# Fitting a nanobody to a cupin loop

The nanobody studied here covers an exposed loop and a short helix on a cupin from Spirochaetales, and reaches onto neighbouring strands that mix aromatic and charged side chains.

Target sequence: MQEKVIDSEMHGFRDVFFSKGWRVAYADYNPLGNDIAAIHKIEKHLETEEVFYLLKGSVCLVTAGQGEAIGPLICHYLKEGTLYVVDKGEWHVGVFHPGSAVLIVENEAESLSNSYELCSKDRESLKKIFI

Starting nanobody: QVQLVESGGGLVQAGGSLRLSCAASGSSLSNLYLGWYRQAPGKQRDFLAVIYTSGSTNYADSVKGRFTISRDNAKNTAYLQMNSLKVEDTAVYYCAAIPADDQRTLYWGQGTQVTVSS

Modelled complex:
């Protein structure tokens, strides 16, 4: 049995445990990384899923469809006790409120991914749905 | 890879002002989100201020109105102007950066000591 202690002195995304085929990460609010003001792009993983589980506070998992181009931005506020699976090829980005944290399970290594730079209009739309 | 070096720390009297500098190398400042944190003895490292690549800024409530983050892209240097200093501001101050196009890893400087005397 192994114990993995989450470093409370660091904020943002950090890998906690790696295994063959998958990894566990912890992400909490970080003004530089995942505050609404820091969000300028959205991503999709072409060959792998990504799992989000709310640990505390409020986090919006934003999705934008599975097309080549982004579709409408939809904010999914994570609910306690619910496991959220981002599908292969689904545009997504996590937007955190202060005091929030999630557990993430994803592929052990970087998978084939696309990113899209959000224009000013997209970012304004995001701010309207992020409450 | 990004390297950050803080300077400008020291001893200052309460009510005084101090400007910290953070010189970056390994990446252009125009590609980085830059922040300042501080850590007092026995406490966690606390967020103070961030400047985004757009020029937008955000501040912790405890320093809003007293501290100002800025940058000079030509010098590849960020600044923290600290006014109306209090004894409670005594800490090691850290520069932090995150690449705007890869927002998973924070880079940290070594820290600079600021001591505010009454």
């Amino acid at each position: 049995m192994q114990e993995k202690v989450i470093d409370s002195e660091m904020h943002g995304f950090r890998d906690v445990f790696f295994s063959k085929g998958w990894r566990v990460a912890y992400a909490d609010y970080n003004p530089l990384g995942n505050d609404i003001a820091a969000i300028h792009k959205i991503e999709k993983h072409l060959e792998t899923e990504e799992v989000f589980y709310l640990l505390k506070g409020s986090v919006c998992l934003v999705t934008a469809g599975q097309g080549e181009a982004i579709g409408p931005l939809i904010c999914h506020y994570l609910k306690e006790g619910t496991l959220y699976v981002v599908d292969k090829g689904e545009w997504h980005v996590g937007v955190f409120h202060p005091g929030s944290a999630v557990l993430i399970v994803e592929n052990e290594a970087e998978s084939l991914s696309n990113s899209y730079e959000l224009c000013s209009k997209d970012r304004e739309s995001l701010k309207k749905i992020f409450i | 890879q990004v390297q950050l070096v803080e300077s400008g720390g020291g001893l200052v009297q309460a009510g005084g002002s101090l400007r910290l500098s953070c010189a970056a190398s390994g990446s252009s400042l125009s590609n980085l989100y830059l922040g300042w944190y501080r850590q007092a003895p026995g406490k966690q490292r606390d967020f103070l201020a961030v400047i985004y690549t757009s020029g937008s800024t955000n501040y912790a409530d405890s320093v809003k109105g007293r501290f100002t983050i800025s940058r000079d892209n030509a010098k590849n240097t960020a600044y923290l102007q600290m006014n109306s200093l209090k004894v409670e501001d005594t800490a090691v101050y850290y520069c932090a950066a995150i690449p705007a196009d890869d927002q998973r890893t924070l880079y940290w400087g070594q820290g600079t000591q600021v001591t505010v005397s009454s």

Numbering runs sequentially along each chain, without an antibody scheme. All structures and outcomes are computed rather than measured, so real binding may differ. Each design is built on the best so far, the incumbent, and compared with it.

## 1. R104L

What happens when R104L puts leucine in place of an arginine in the binder's CDR3?

Result: The design comes out behind in the prediction. Arg104 lies against target Phe13 and forms a salt bridge with target Glu106, despite the like charge of target Arg23 nearby. With leucine, the binder cannot be placed reliably, suggesting that hydrophobic contact does not substitute for the charge pair.

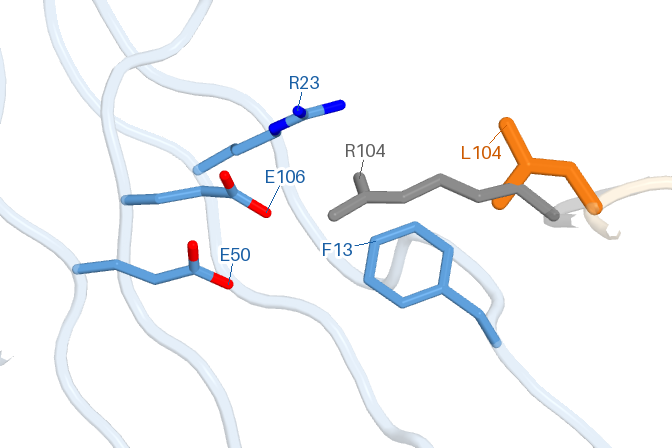
R104L beside target Phe13, Arg23 and Glu106, with the old side chain gray, the new one orange and target residues blue. In every panel, a dashed line is a polar contact in that particular model; the description keeps to bonds found in a majority of the models.

## 2. A100S/D101P/L106A

How does CDR3 respond to A100S/D101P/L106A?

Result: These replacements are predicted to weaken binding greatly. Binder Ala100 and Asp101 use their backbones to hydrogen-bond with target His40 and Lys41, respectively, while binder Leu106 only grazes the surface. Proline may distort that backbone, but the new binding mode is uncertain and no replacement can be singled out.

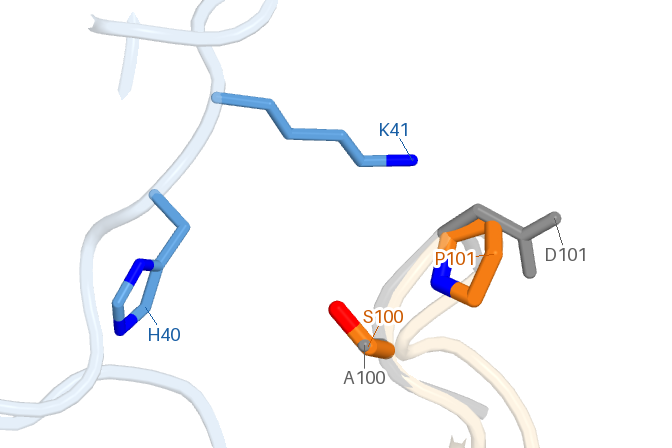
D101P and A100S near target His40 and Lys41.

## 3. Y52G/A100P/R104L

What if Y52G/A100P/R104L alters CDR2 and CDR3 together?

Result: A much weaker binder is expected, with no dependable placement. Binder Tyr52 hydrogen-bonds to the target's Pro31 backbone and rests on its Ala37 and Ala38. Glycine removes that side chain, proline restricts the backbone at 100, and leucine again removes the charge at 104. Any of these could contribute.

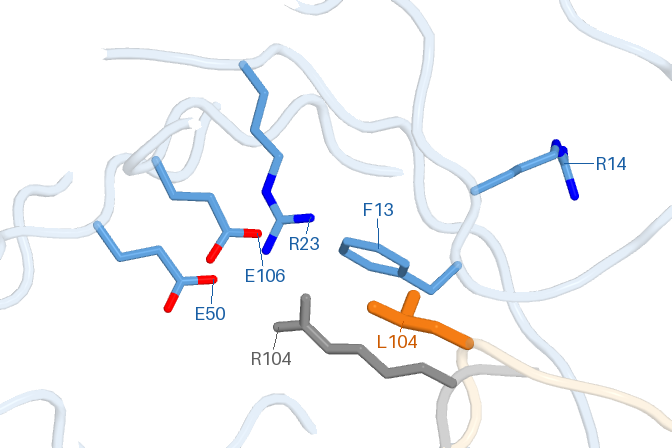
R104L laid onto the incumbent's pose, near target Phe13 and Glu106.

## 4. Y52V/I98W/R104I

Does the more hydrophobic combination Y52V/I98W/R104I suit this surface?

Result: It falls far behind in the prediction. Binder Ile98 sits against target Leu32, where tryptophan may be too large, and the other replacements cannot supply the tyrosine's hydroxyl or the arginine's charge. No trustworthy complex emerges to distinguish these explanations.

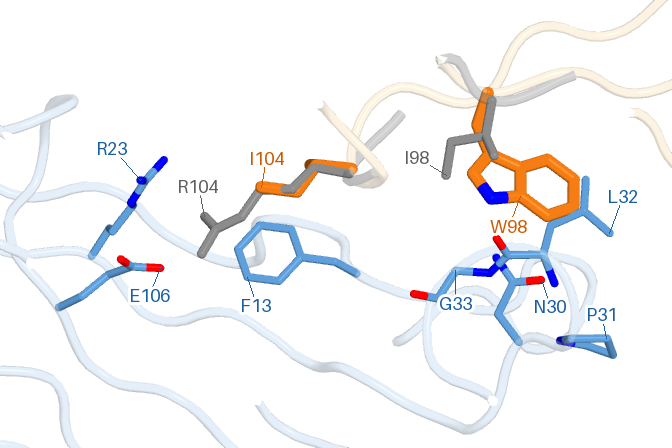
R104I and I98W laid onto the incumbent's pose, with target Phe13, Leu32 and Glu106.

## 5. G35W

What does G35W do by adding a large ring to CDR1?

Result: Predicted binding weakens sharply. Binder Gly35 just brushes target Leu32. Although the variant's arrangement is unresolved, tryptophan plausibly takes up the space that this leucine needs.

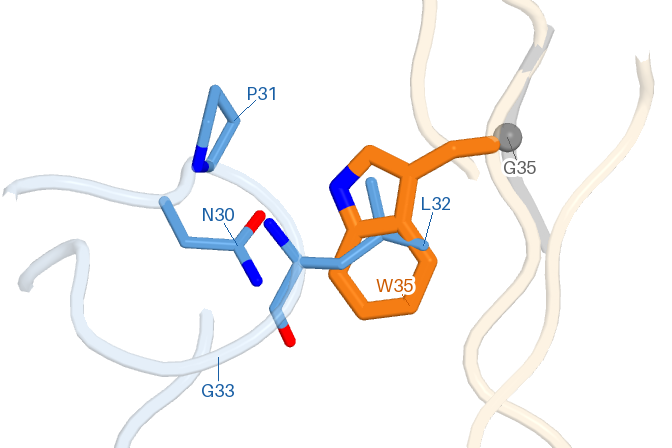
G35W laid onto the incumbent's pose, beside target Pro31 and Leu32.

## 6. Q103P

How does a more rigid CDR3 fare with Q103P?

Result: The design comes out ahead in the prediction and becomes the incumbent. Binder Gln103 hydrogen-bonds to the backbone of target Ala38, whereas Pro103 nestles against target Gly33. Binder Arg104 also gains a second salt bridge, with target Glu50. Proline may hold CDR3 in a shape that presents the arginine to both glutamates.

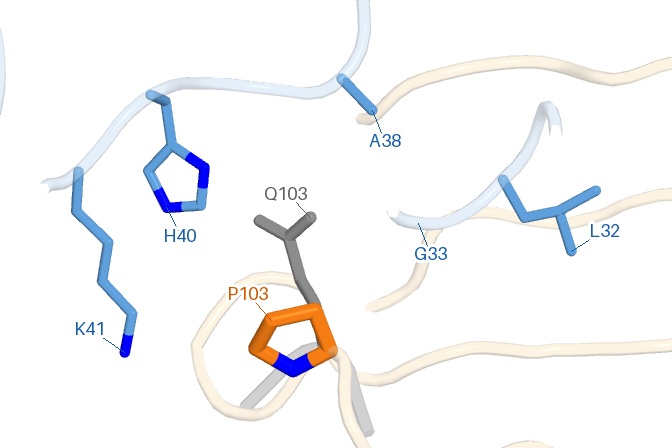
Q103P near target Gly33 and Ala38.

## 7. I98D

With Pro103 carried forward, what follows from adding a charge through I98D?

Result: This is expected to be a far weaker binder. The binder's Ile98 offers target Leu32 a nonpolar partner, while aspartate would probably have to shed water with no opposite charge to compensate. The variant finds no convincing position on the target.

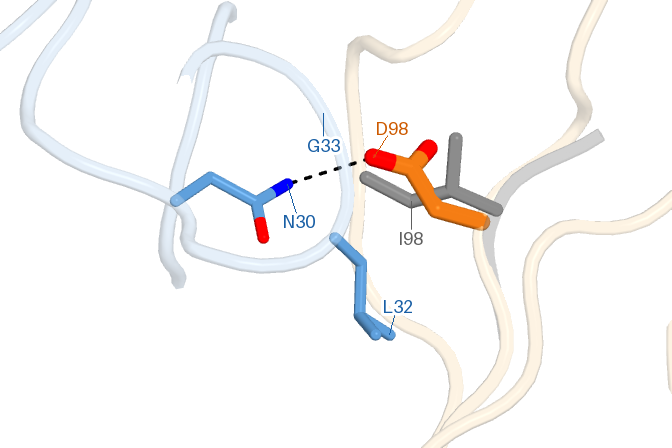
I98D beside target Asn30, Leu32 and Gly33.

## 8. G35H/Y52K/A100F

What comes of changing all three CDRs with G35H/Y52K/A100F?

Result: The prediction puts this design far behind and leaves its geometry in doubt. Histidine may crowd target Leu32, lysine lacks the ring that covers target Pro31, Ala37 and Ala38, and phenylalanine may disturb the backbone bond to target His40. Their effects cannot be separated.

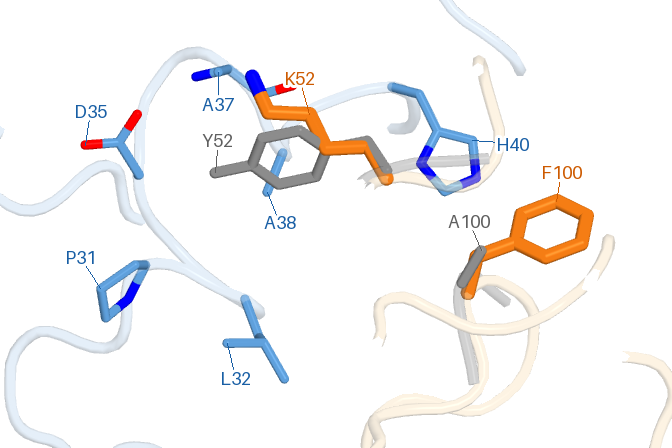
Y52K and A100F laid onto the incumbent's pose, near target Pro31, Ala38 and His40.

## 9. Y33G/L34V/Y52T

How do the smaller side chains of Y33G/L34V/Y52T perform?

Result: Together they are predicted to weaken binding severely. Binder Tyr33 contacts target Leu32 and Ala38, hydrogen-bonding to the Ala38 backbone and to target His40, while binder Leu34 hardly reaches Leu32. Removing both tyrosines may leave too little to grip the loop, though no reliable structure confirms this.

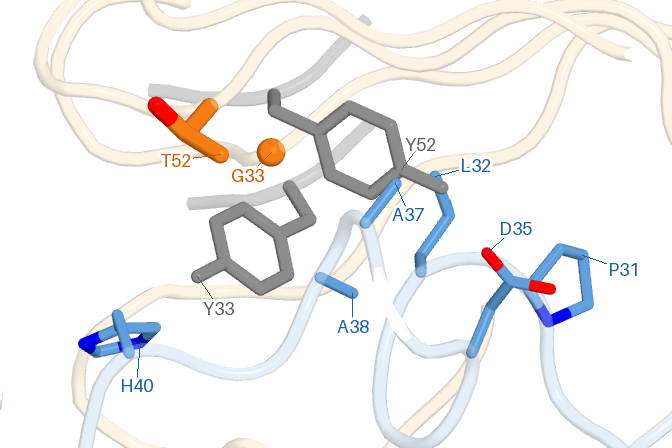
Y52T and Y33G with target Pro31, Leu32, Ala38 and His40.

## 10. D101E

Does lengthening an acidic side chain with D101E matter?

Result: The design comes out about level in the prediction, and the incumbent stays. Binder Glu101 keeps the backbone hydrogen bond to target Lys41, which may explain why side-chain length matters little. Binder Tyr33 loses its bond to target His40 at no evident cost.

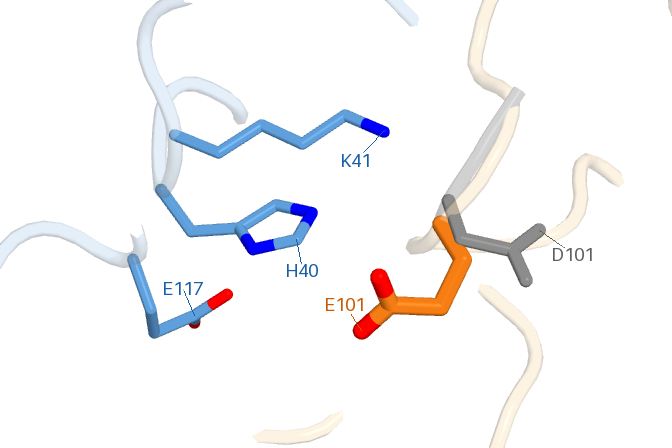
D101E near target His40 and Lys41.

## 11. Y52R

What does Y52R do on its own in CDR2?

Result: Much weaker binding is predicted, with no settled docking arrangement. Arginine can donate hydrogen bonds, but it is flexible and charged. The flat ring of binder Tyr52 probably better suits the small nonpolar patch of target Pro31, Ala37 and Ala38.

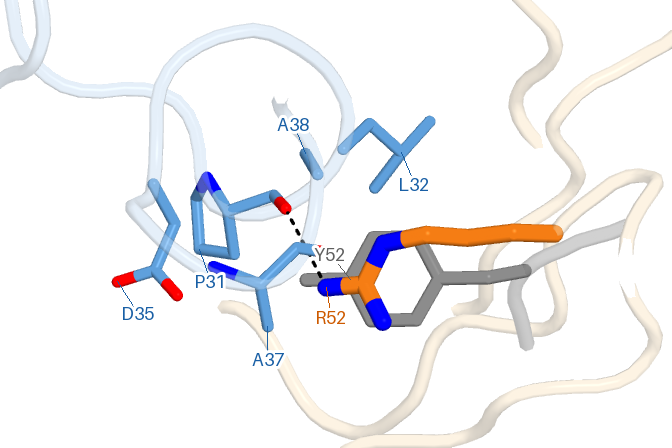
Y52R beside target Pro31, Ala37 and Ala38.

## 12. Y33L/Y52I/R104V

Where do the aliphatic replacements Y33L/Y52I/R104V leave the design?

Result: It lands far behind in the prediction, its contacts uncertain. These side chains cannot reproduce the tyrosines' hydrogen bonds or the salt bridges to target Glu50 and Glu106. Those losses are a plausible cause, but each replacement's share is unknown.

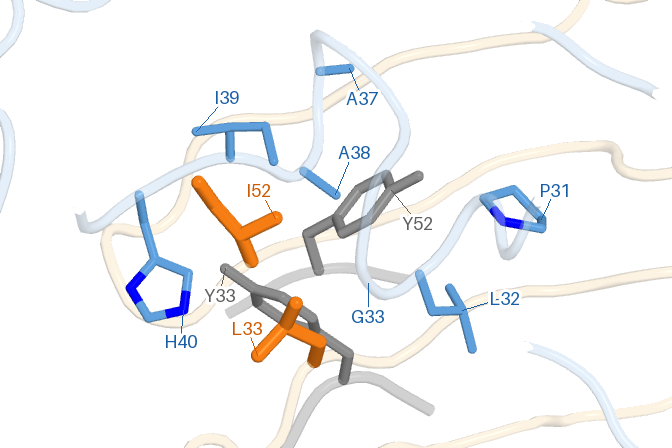
Y52I and Y33L near target Pro31, Leu32 and Ala38.

## 13. R104W

How does R104W fare, offering an aromatic neighbour to target Phe13?

Result: A far weaker binder is expected. Tryptophan could in principle stack with phenylalanine, but it cannot balance the charges of target Glu50 and Glu106 as arginine does. No well-defined complex is obtained.

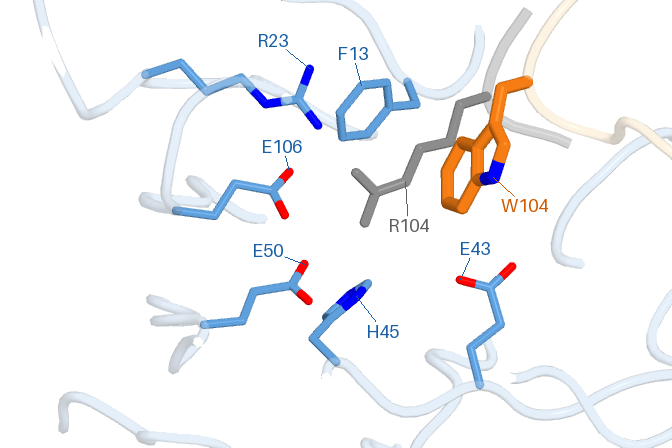
R104W among target Phe13, Glu50 and Glu106.

## 14. R104N

And what of R104N, which puts a neutral polar group there?

Result: This too is predicted to weaken binding greatly, and the binder's position is unclear. Asparagine avoids repulsion from target Arg23, but is short and uncharged. Alongside leucine and tryptophan, it suggests that this site needs arginine's reach and positive charge.

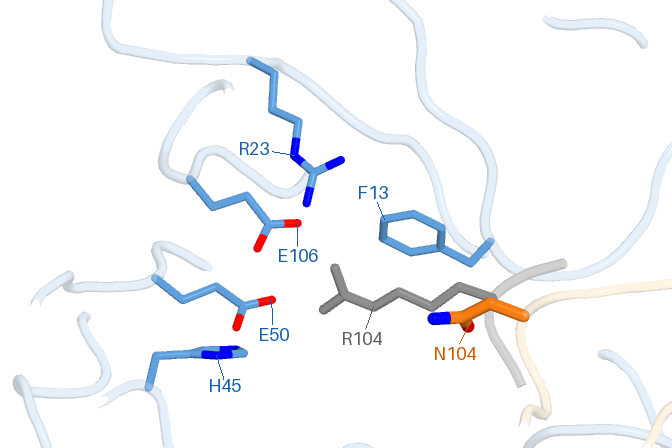
R104N with target Arg23, Glu50 and Glu106.

## 15. Y33N

What happens when Y33N exchanges a CDR1 ring for a small amide?

Result: The design comes out far ahead in the prediction and becomes the incumbent. Binder Asn33 gives up the tyrosine's contacts with target Ala38 and His40, but stays against target Leu32 and hydrogen-bonds to its backbone. Binder Ile98 gains contact with target Gly33, while binder Tyr37 loses its hydrogen bond to target Asn30. A short polar side chain may let the target loop seat more snugly while securing its backbone, a bond that glycine and leucine side chains cannot offer.

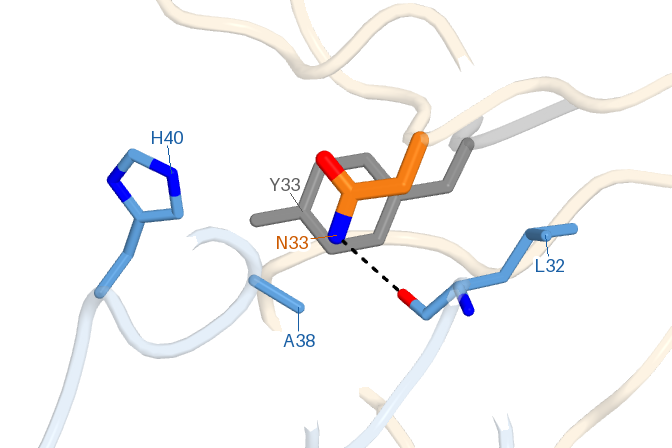
Y33N beside target Leu32, Ala38 and His40.

## 16. L106M

With Asn33 and Pro103 in place, what does L106M change?

Result: Predicted binding is essentially unchanged, so leucine stays. Binder Leu106 skims target His11, Asn30 and Leu32, and methionine skims only the last two. Both seem too peripheral for the exchange to matter.

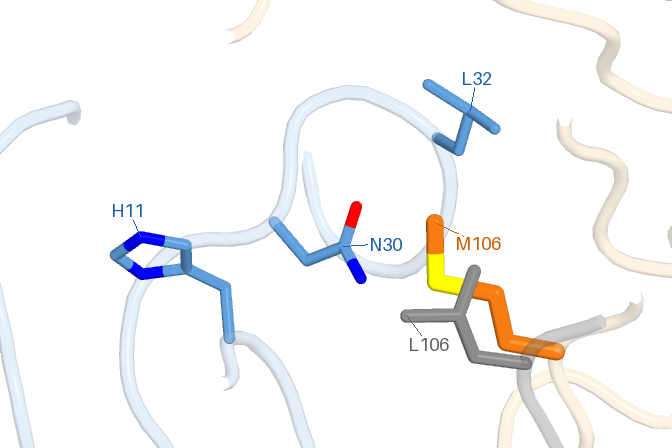
L106M near target His11, Asn30 and Leu32.

## 17. T53V/I98V/A100V

What is the effect of the three valines in T53V/I98V/A100V?

Result: They are predicted to strengthen binding, and all are kept. Binder Thr53 hydrogen-bonds to target His40, which binder Ala100 now scarcely reaches, whereas Val53 and Val100 both press against it. Binder Val98 retains the isoleucine's contacts with target Leu32 and Gly33. Better packing around the histidine is a reasonable explanation, although no replacement is tested alone.

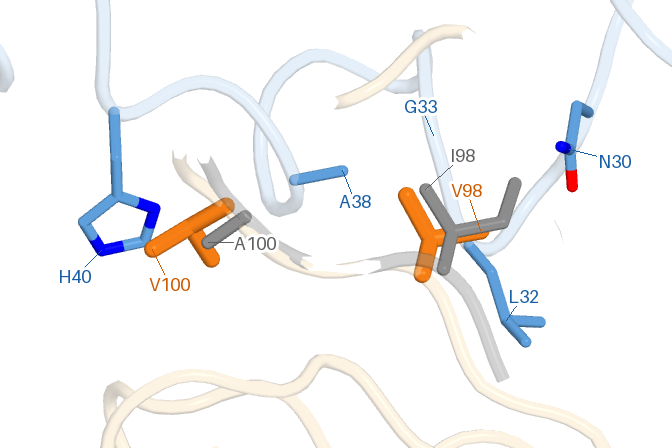
I98V and A100V with target Leu32, Gly33 and His40.

## What this target wants from a binder

The best design overall carries Y33N/T53V/I98V/A100V/Q103P. It comes out far ahead of the starting nanobody in the prediction, with a confidently modelled interface.

Final sequence: QVQLVESGGGLVQAGGSLRLSCAASGSSLSNLNLGWYRQAPGKQRDFLAVIYVSGSTNYADSVKGRFTISRDNAKNTAYLQMNSLKVEDTAVYYCAAVPVDDPRTLYWGQGTQVTVSS

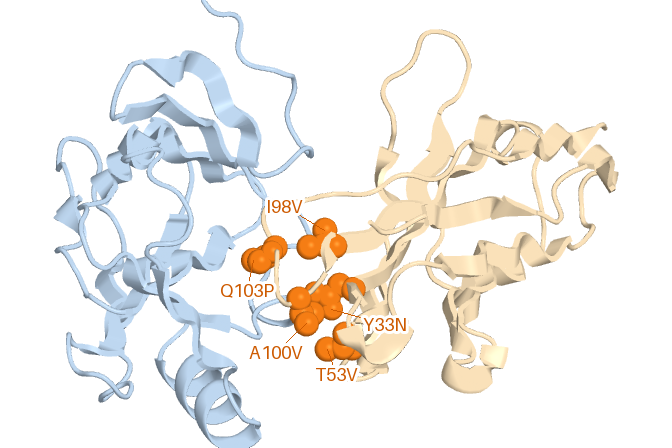
The final complex, with the target pale blue, the binder pale orange and side chains that differ from the start as orange spheres.

The predictions favor a close, largely nonpolar enclosure for target Leu32, built from binder Tyr37, Phe47, Val50 and Val98. Beside it they favor a small amide, binder Asn33, which in the final complex hydrogen-bonds to the backbones of target Leu32 and Ala38. Binder Tyr52 supplies a bond to the target's Pro31 backbone and a ring over its Ala37 and Ala38.

Around target His40, compact hydrophobic side chains at binder positions 53 and 100 are favored, at least in combination with Val98. On the strands, the preferred partner for target Phe13, Glu50 and Glu106 is binder Arg104, preceded by proline.

Conservative replacements at binder positions 101 and 106 make little predicted difference. The predictions disfavor bulk at 35, negative charge at 98, and giving up either Tyr52 or Arg104.